Side-chain replacements in a nanobody against a PIN domain protein

The target is a PIN domain-containing protein from Cellulomonas.

Target sequence: MNEHRYLLDANVLTRLTADQRASAFVSARCRVTAEVMNEVRGLPDRSVIARIELSTDARTLGRLREVMASVVPGDQSLVDLYRNKGCADPVIVAAALAAEDGQDQLWQTQWHIVSDDKAVRAMASTFGISWISRRDLVALIEEGDLARSPSVGDRHDFAAGP

Starting nanobody, numbered sequentially: QVQLVESVGGLVQPGDSLRLSCAASGPTSSIYNMAWFRQVPGKEREFVSHILEIGFTQYADSVEGRFTISRDSAKRTVYLQMNTLAPEDTAAYYCAASPPGRGGNDVPKNYASWGQGTLVTVSS

Predicted complex (target, then binder):
Amino acid sequence: MNEHRYLLDANVLTRLTADQRASAFVSARCRVTAEVMNEVRGLPDRSVIARIELSTDARTLGRLREVMASVVPGDQSLVDLYRNKGCADPVIVAAALAAEDGQDQLWQTQWHIVSDDKAVRAMASTFGISWISRRDLVALIEEGDLARSPSVGDRHDFAAGP
Amino acid sequence: QVQLVESVGGLVQPGDSLRLSCAASGPTSSIYNMAWFRQVPGKEREFVSHILEIGFTQYADSVEGRFTISRDSAKRTVYLQMNTLAPEDTAAYYCAASPPGRGGNDVPKNYASWGQGTLVTVSS
Repeated sequence: MNEHRYLLDANVLTRLTADQRASAFVSARCRVTAEVMNEVRGLPDRSVIARIELSTDARTLGRLREVMASVVPGDQSLVDLYRNKGCADPVIVAAALAAEDGQDQLWQTQWHIVSDDKAVRAMASTFGISWISRRDLVALIEEGDLARSPSVGDRHDFAAGP
Repeated sequence: QVQLVESVGGLVQPGDSLRLSCAASGPTSSIYNMAWFRQVPGKEREFVSHILEIGFTQYADSVEGRFTISRDSAKRTVYLQMNTLAPEDTAAYYCAASPPGRGGNDVPKNYASWGQGTLVTVSS
């Protein structure tokens, strides 16, 4: 059985509504990197998002070296890159690769990067990581909300109850 | 490994529509993403469209609004509906499938399986 998980870039995360960021779909299926969490530190509801933070581990740092070699070959050390916050985009791709590396062979999760940024999408594509748009993510969130309702009809009409 | 068979293409006039299909067969297809690419002789394969297993689609700028990719999972078939065809759309069209668990997106080297291609000619 295939499971799908989503890594959100900072721009996507900030362009969601507070209700969308707090949704059951985002809580269950979406993750953000520590670097994205730092970029969105100004969001009033960041505590809701902190619960979906994906920690940067040794696998992620190992993959980051590989990703950064494709962007700025020969000029960057892992330490210099990690300290330079202008490189948060490579970290999201590295995190997706590391997450797929660590999977149990009995269960496969396909990770998708959620980004409207062409540079992020190109980098993801280079490493064989799929991506979807913010609009696609919103459609998934809305589908999840309908699945939680007692009917498949208009959520407002049904959820209003008695 | 997934095997892919495209429908027969065709010769059409500018402004016409044509629908291509790509049937997938093989041991398993539970976790693949599908795409269409096209190629004019002497040039590299150009991305046309892809559809993810989860149903989301992407299009090259040159075809967005005119072409539609869709999937019939019961038949394991992907379609490319091509509307408002122009001479610039003349090419060999290829269906492709990504490796299990990976996205190919718009990069041909990320796709593991390819159809043999079908020629679409838009006369001018």

All structures and effects on binding described here are inferred by computation, not observed in experiments.

1. The first candidate carries E53M in CDR2, where the glutamate only grazes target N2, H4 and Q110. The replacement is predicted to be strongly deleterious. No reliable binding pose emerges, which suggests that this polar patch needs a polar partner, however light the original contact.

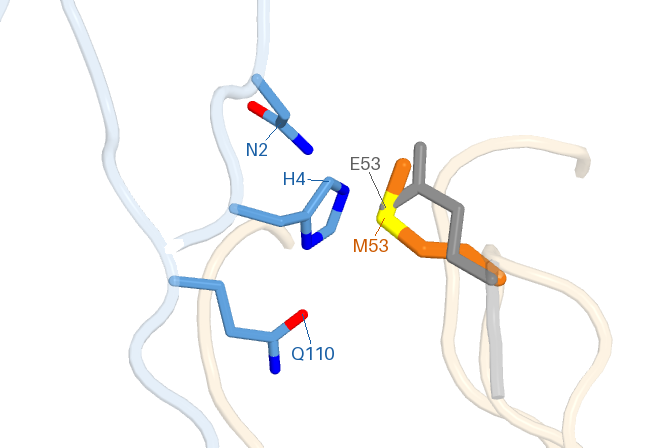
E53M beside target N2, H4 and Q110, with the old side chain gray, the new one orange and target residues blue. Only one of the repeated predictions is pictured each time, with dashes for its possible hydrogen bonds; a bond that most other predictions lack is treated as absent in the text.

2. I54V shortens a CDR2 side chain that rests against target H4. Computed binding goes down. Valine still reaches H4, and the nanobody shifts to make new contacts through E53 and R102, but these apparently cannot make up for the lost hydrophobic bulk.

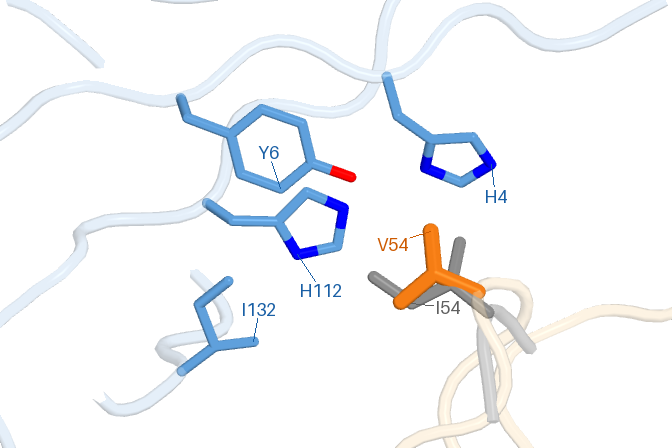
I54V with target H4, Y6, H112 and I132.

3. In CDR1, N33F replaces an asparagine that brushes target Q110. The predicted effect is deleterious. The ring lies against target S130 and the pose moves. Binder N105 loses its packing on target S125 and trades a hydrogen bond to the I129 backbone for one to the W131 backbone, a rearrangement that may cost more than the ring contributes.

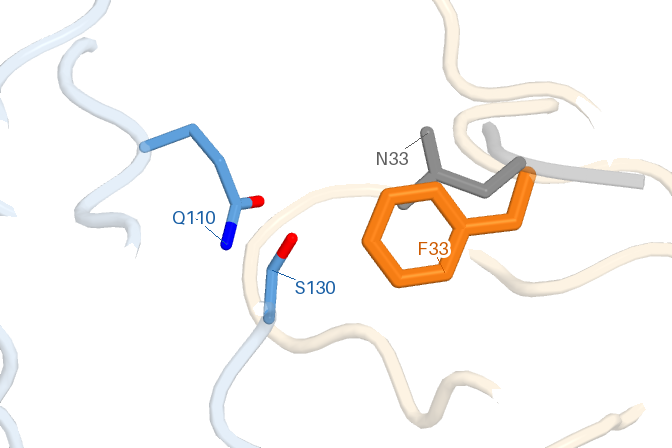
N33F with target Q110 and S130.

4. E53L puts leucine in place of the glutamate lying loosely beside target N2, H4 and Q110. Computed binding falls sharply. As with methionine, the complex cannot be modelled with confidence, so the carboxylate probably supplies something that hydrophobic side chains lack.

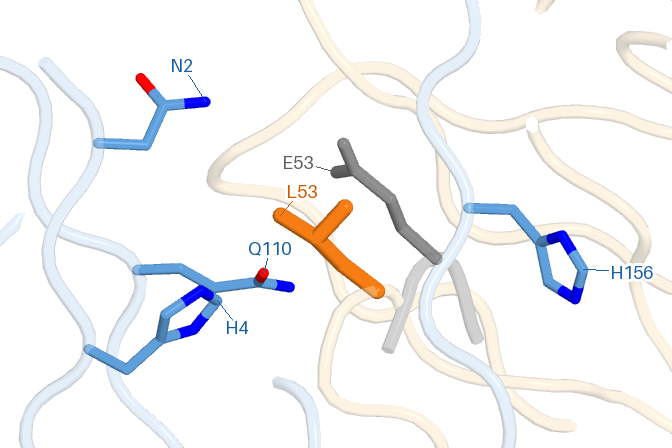
E53L with target N2, H4, Q110 and H156.

5. N110Q lengthens a CDR3 amide that hydrogen-bonds to the backbone of target S125. This is predicted to be deleterious. Glutamine bonds to the target T126 backbone instead and touches G128, while binder N105 loses its bond to target I129 in the shifted pose. A flexible amide may offer too little packing to compensate.

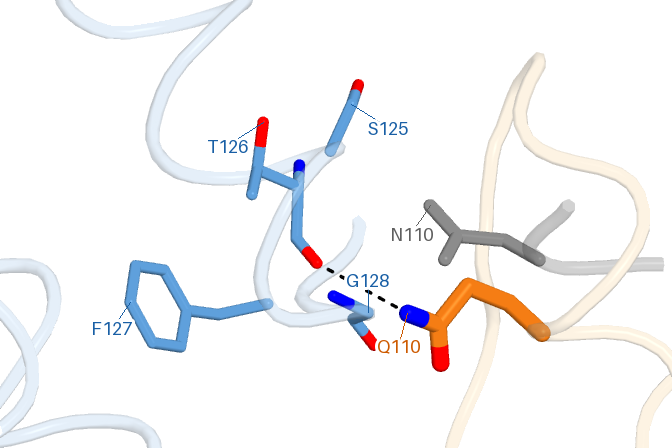
N110Q with target S125 through G128.

6. L52Q alters a CDR2 leucine in marginal contact with target H112, S130, W131 and I132. Computed binding goes down. The pose adjusts, and glutamine hydrogen-bonds to S130 and the W131 backbone. These bonds may not repay the cost of stripping water from the amide.

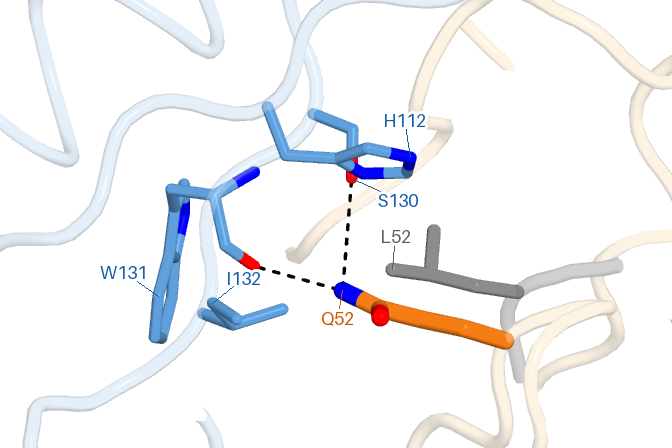
L52Q with target H112, S130, W131 and I132.

7. N110F exchanges the asparagine bonded to the target S125 backbone for an aromatic residue. The replacement is predicted to be beneficial and enters the baseline. With a shift in pose, the ring lies across target T126, F127 and G128, a stretch that seems to reward broad packing more than an amide's hydrogen bond.

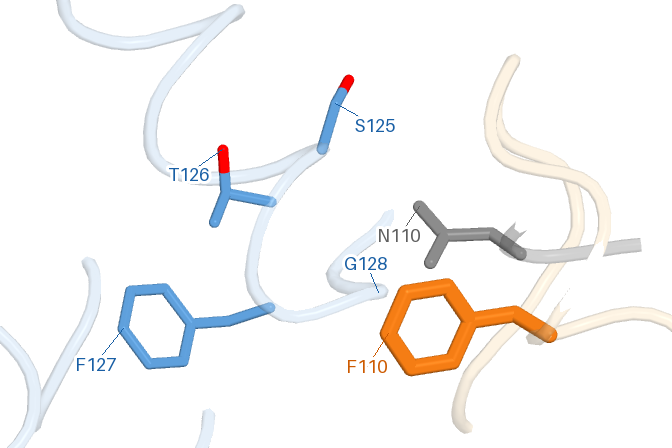
N110F with target S125 through G128.

8. I54T changes an isoleucine that, in the new baseline, sits against target H4, Y6 and H112. Computed binding drops steeply. Threonine keeps only the H4 contact, although binder F56 now reaches target I132. Together with valine, this implies that the cluster of rings needs both the size and the nonpolar surface of isoleucine.

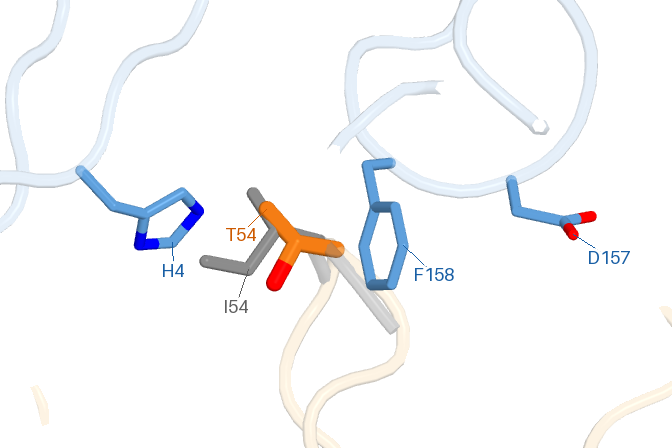
I54T with target H4, D157 and F158, the old binder superimposed on the new pose.

9. R102Y removes a CDR3 arginine that forms salt bridges with target E100 and D101 and touches G128, but also lies near the positive R63. The change is predicted to be deleterious. Tyrosine makes only a backbone hydrogen bond to target Q110, so the lost attraction probably outweighs any relief from repulsion.

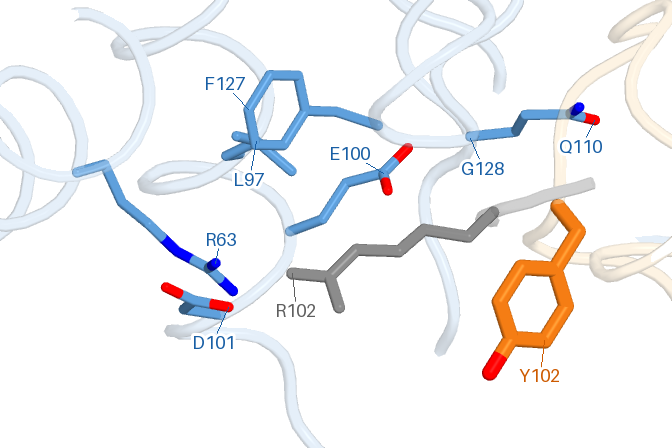
R102Y with target residues including R63, E100, D101 and Q110.

10. In CDR2, F56I replaces a ring that leans on target D136 and L140. Computed binding goes up, and this candidate becomes the baseline. Isoleucine touches the same helical residues, while binder R102 loses its salt bridge to target E100. A compact side chain may fit better, but the contacts do not explain the gain.

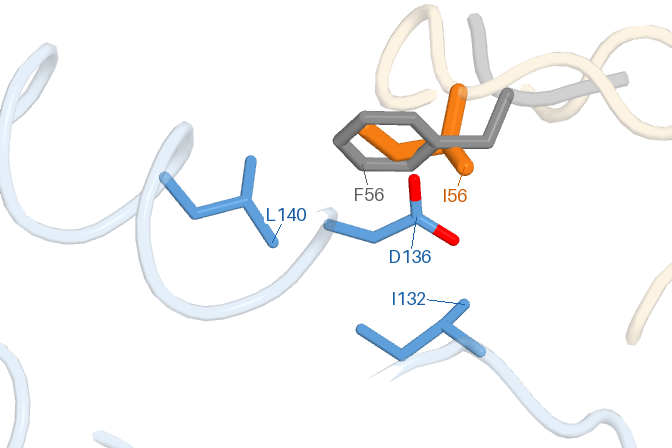
F56I with target I132, D136 and L140.

11. V107R places a long, charged side chain in CDR3, where valine rests on target S125. It is predicted to be beneficial and joins N110F and F56I in the baseline. In an adjusted pose, arginine retains that packing and hydrogen-bonds to target T126 and the A122 backbone. Its reach likely lets it engage polar groups on this helix while its stem substitutes for valine.

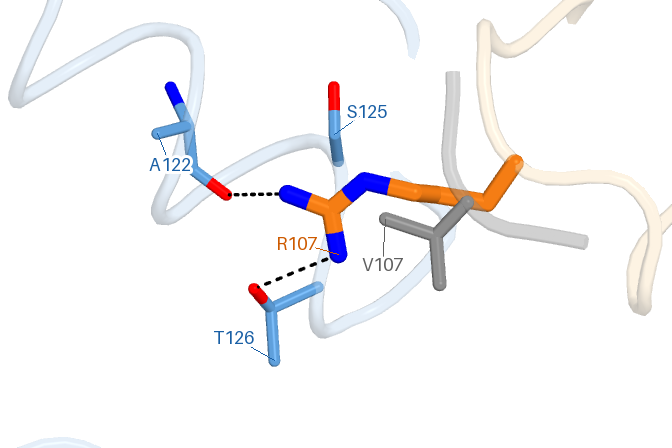
V107R with target A122, S125 and T126.

12. L52M varies the leucine that now skims target H112, S130 and I132. The predicted effect is neutral, so leucine stays. Methionine settles against I132 as the pose moves. Binder R102 approaches both D101 and R63 of the target, and binder N105 loses its packing on S125, so gains and losses plausibly cancel.

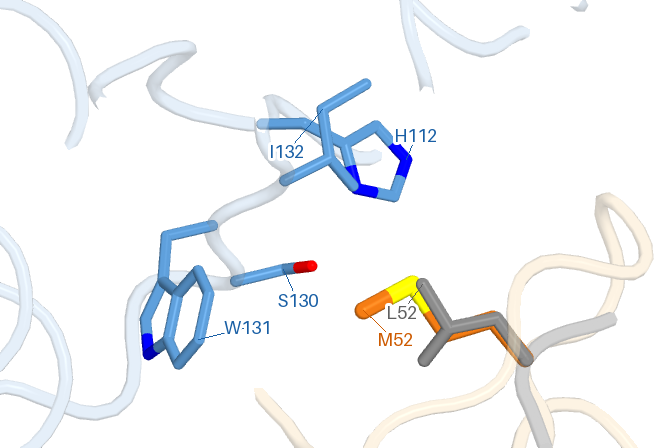
L52M with target H112, S130, W131 and I132.

13. I56L moves the branch point of the side chain contacting target D136 and L140. Computed binding goes down. Leucine keeps both contacts and adds target I132 in a shifted pose. Since isoleucine outperforms both leucine and phenylalanine, branching next to the backbone may matter more than additional contact.

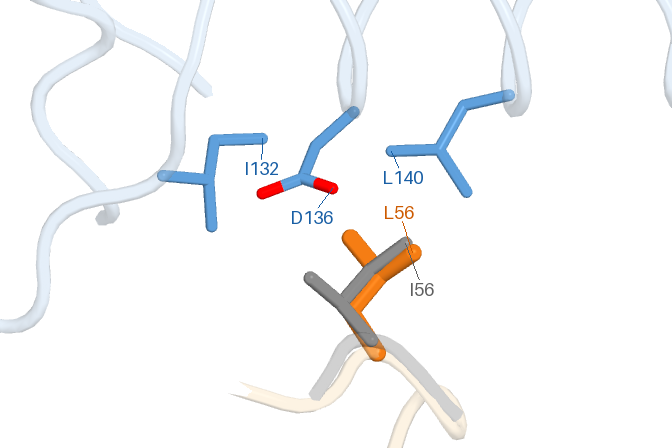
I56L with target I132, D136 and L140.

14. N105D puts a negative charge on a CDR3 residue that lies against target S125 and hydrogen-bonds to its backbone. This is predicted to be strongly deleterious. No dependable pose is found. Aspartate has nearly the shape of asparagine but cannot donate a side-chain hydrogen bond, and would probably face a backbone carbonyl unfavorably.

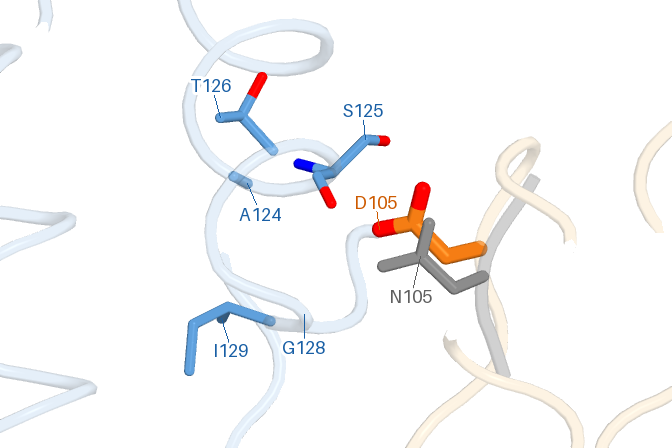
N105D superimposed on the earlier design's pose, with target A124, S125, T126, G128 and I129.

15. N105G removes the same side chain from its place against target S125. Computed binding declines. Glycine makes no lasting contact, the pose moves, and binder R107 loses its bond to target T126. The asparagine thus appears to help position its neighbors in the loop.

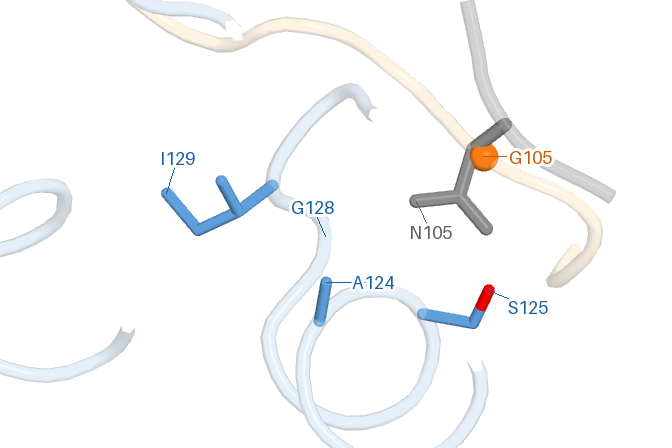
N105G with target A124, S125, G128 and I129.

16. G55P constrains CDR2 at a glycine with no persistent target contact. The replacement is predicted to be deleterious. Proline gains a contact with target L140, which does not account for the decline; the loop may need backbone angles that proline cannot adopt.

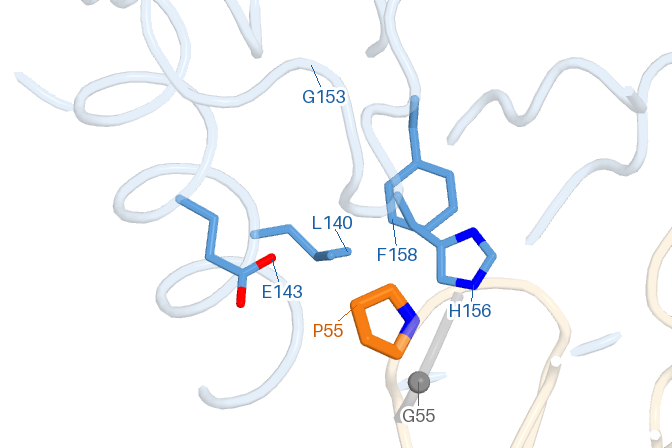
G55P with target L140, E143, G153, H156 and F158.

17. F110Y adds a hydroxyl to the ring covering target T126, F127 and G128. Computed binding is essentially unchanged, and the baseline stands. In a shifted pose, tyrosine lies on F127 and G128 and hydrogen-bonds to the T126 backbone, apparently an even trade for packing there.

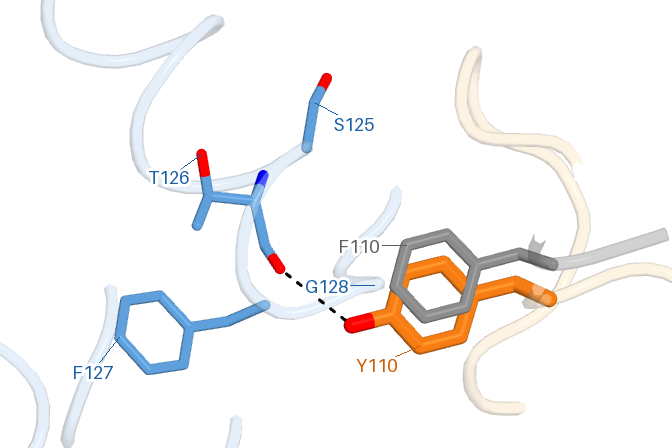
F110Y with target S125 through G128.

18. F110W enlarges the ring on that same target stretch, T126 to G128. The change is predicted to be neutral and is not kept. Tryptophan preserves the packing and bonds to the target S125 backbone, while the pose shifts and binder N105 loses its own bond there. An aromatic face seems to be the useful feature shared by all three ring types.

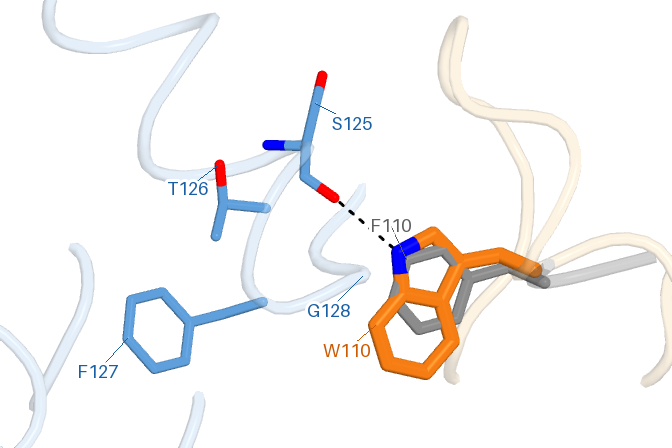
F110W with target S125 through G128.

The best design overall carries F56I/V107R/N110F. Its predicted binding is far better than that of the starting nanobody, and its interface is modelled with confidence.

Final sequence: QVQLVESVGGLVQPGDSLRLSCAASGPTSSIYNMAWFRQVPGKEREFVSHILEIGITQYADSVEGRFTISRDSAKRTVYLQMNTLAPEDTAAYYCAASPPGRGGNDRPKFYASWGQGTLVTVSS

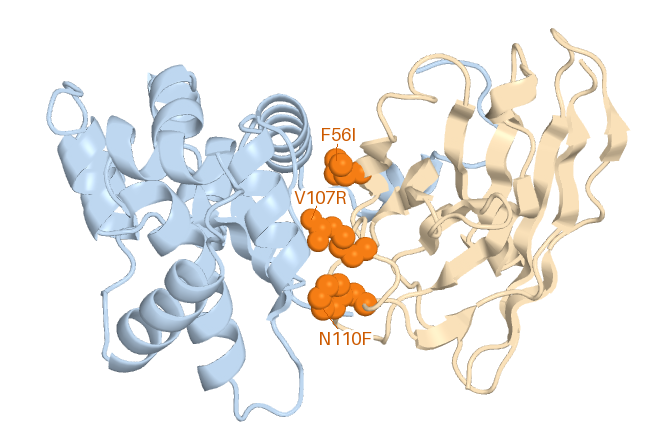
The final complex, with the target pale blue, the binder pale orange and the side chains of F56I/V107R/N110F as orange spheres.

In CDR2, the predictions favor a polar anchor beside closely fitted hydrophobic residues. Binder E53 hydrogen-bonds to target N2 and H4 in the final model, I54 covers target H4, Y6 and H112, and I56 meets target D136 and L140. Binder Q58 engages target W131 and framework D61 pairs with target K118, although neither position is varied here.

In CDR3, they favor a neutral amide at 105 against target S125, arginine at 107 reaching target A122 and T126, and an aromatic ring at 110 over target T126 to G128. Binder D106, also untested, hydrogen-bonds to target S125, and arginine is preferred to tyrosine at binder position 102.

The predictions disfavor hydrophobic replacements at binder position 53, smaller or polar residues at 54, aspartate or glycine at 105, leucine at 56, proline at 55, phenylalanine at 33 and glutamine at 52 or 110. Several of these add contacts while computed binding falls, so a new contact is best judged together with what it displaces.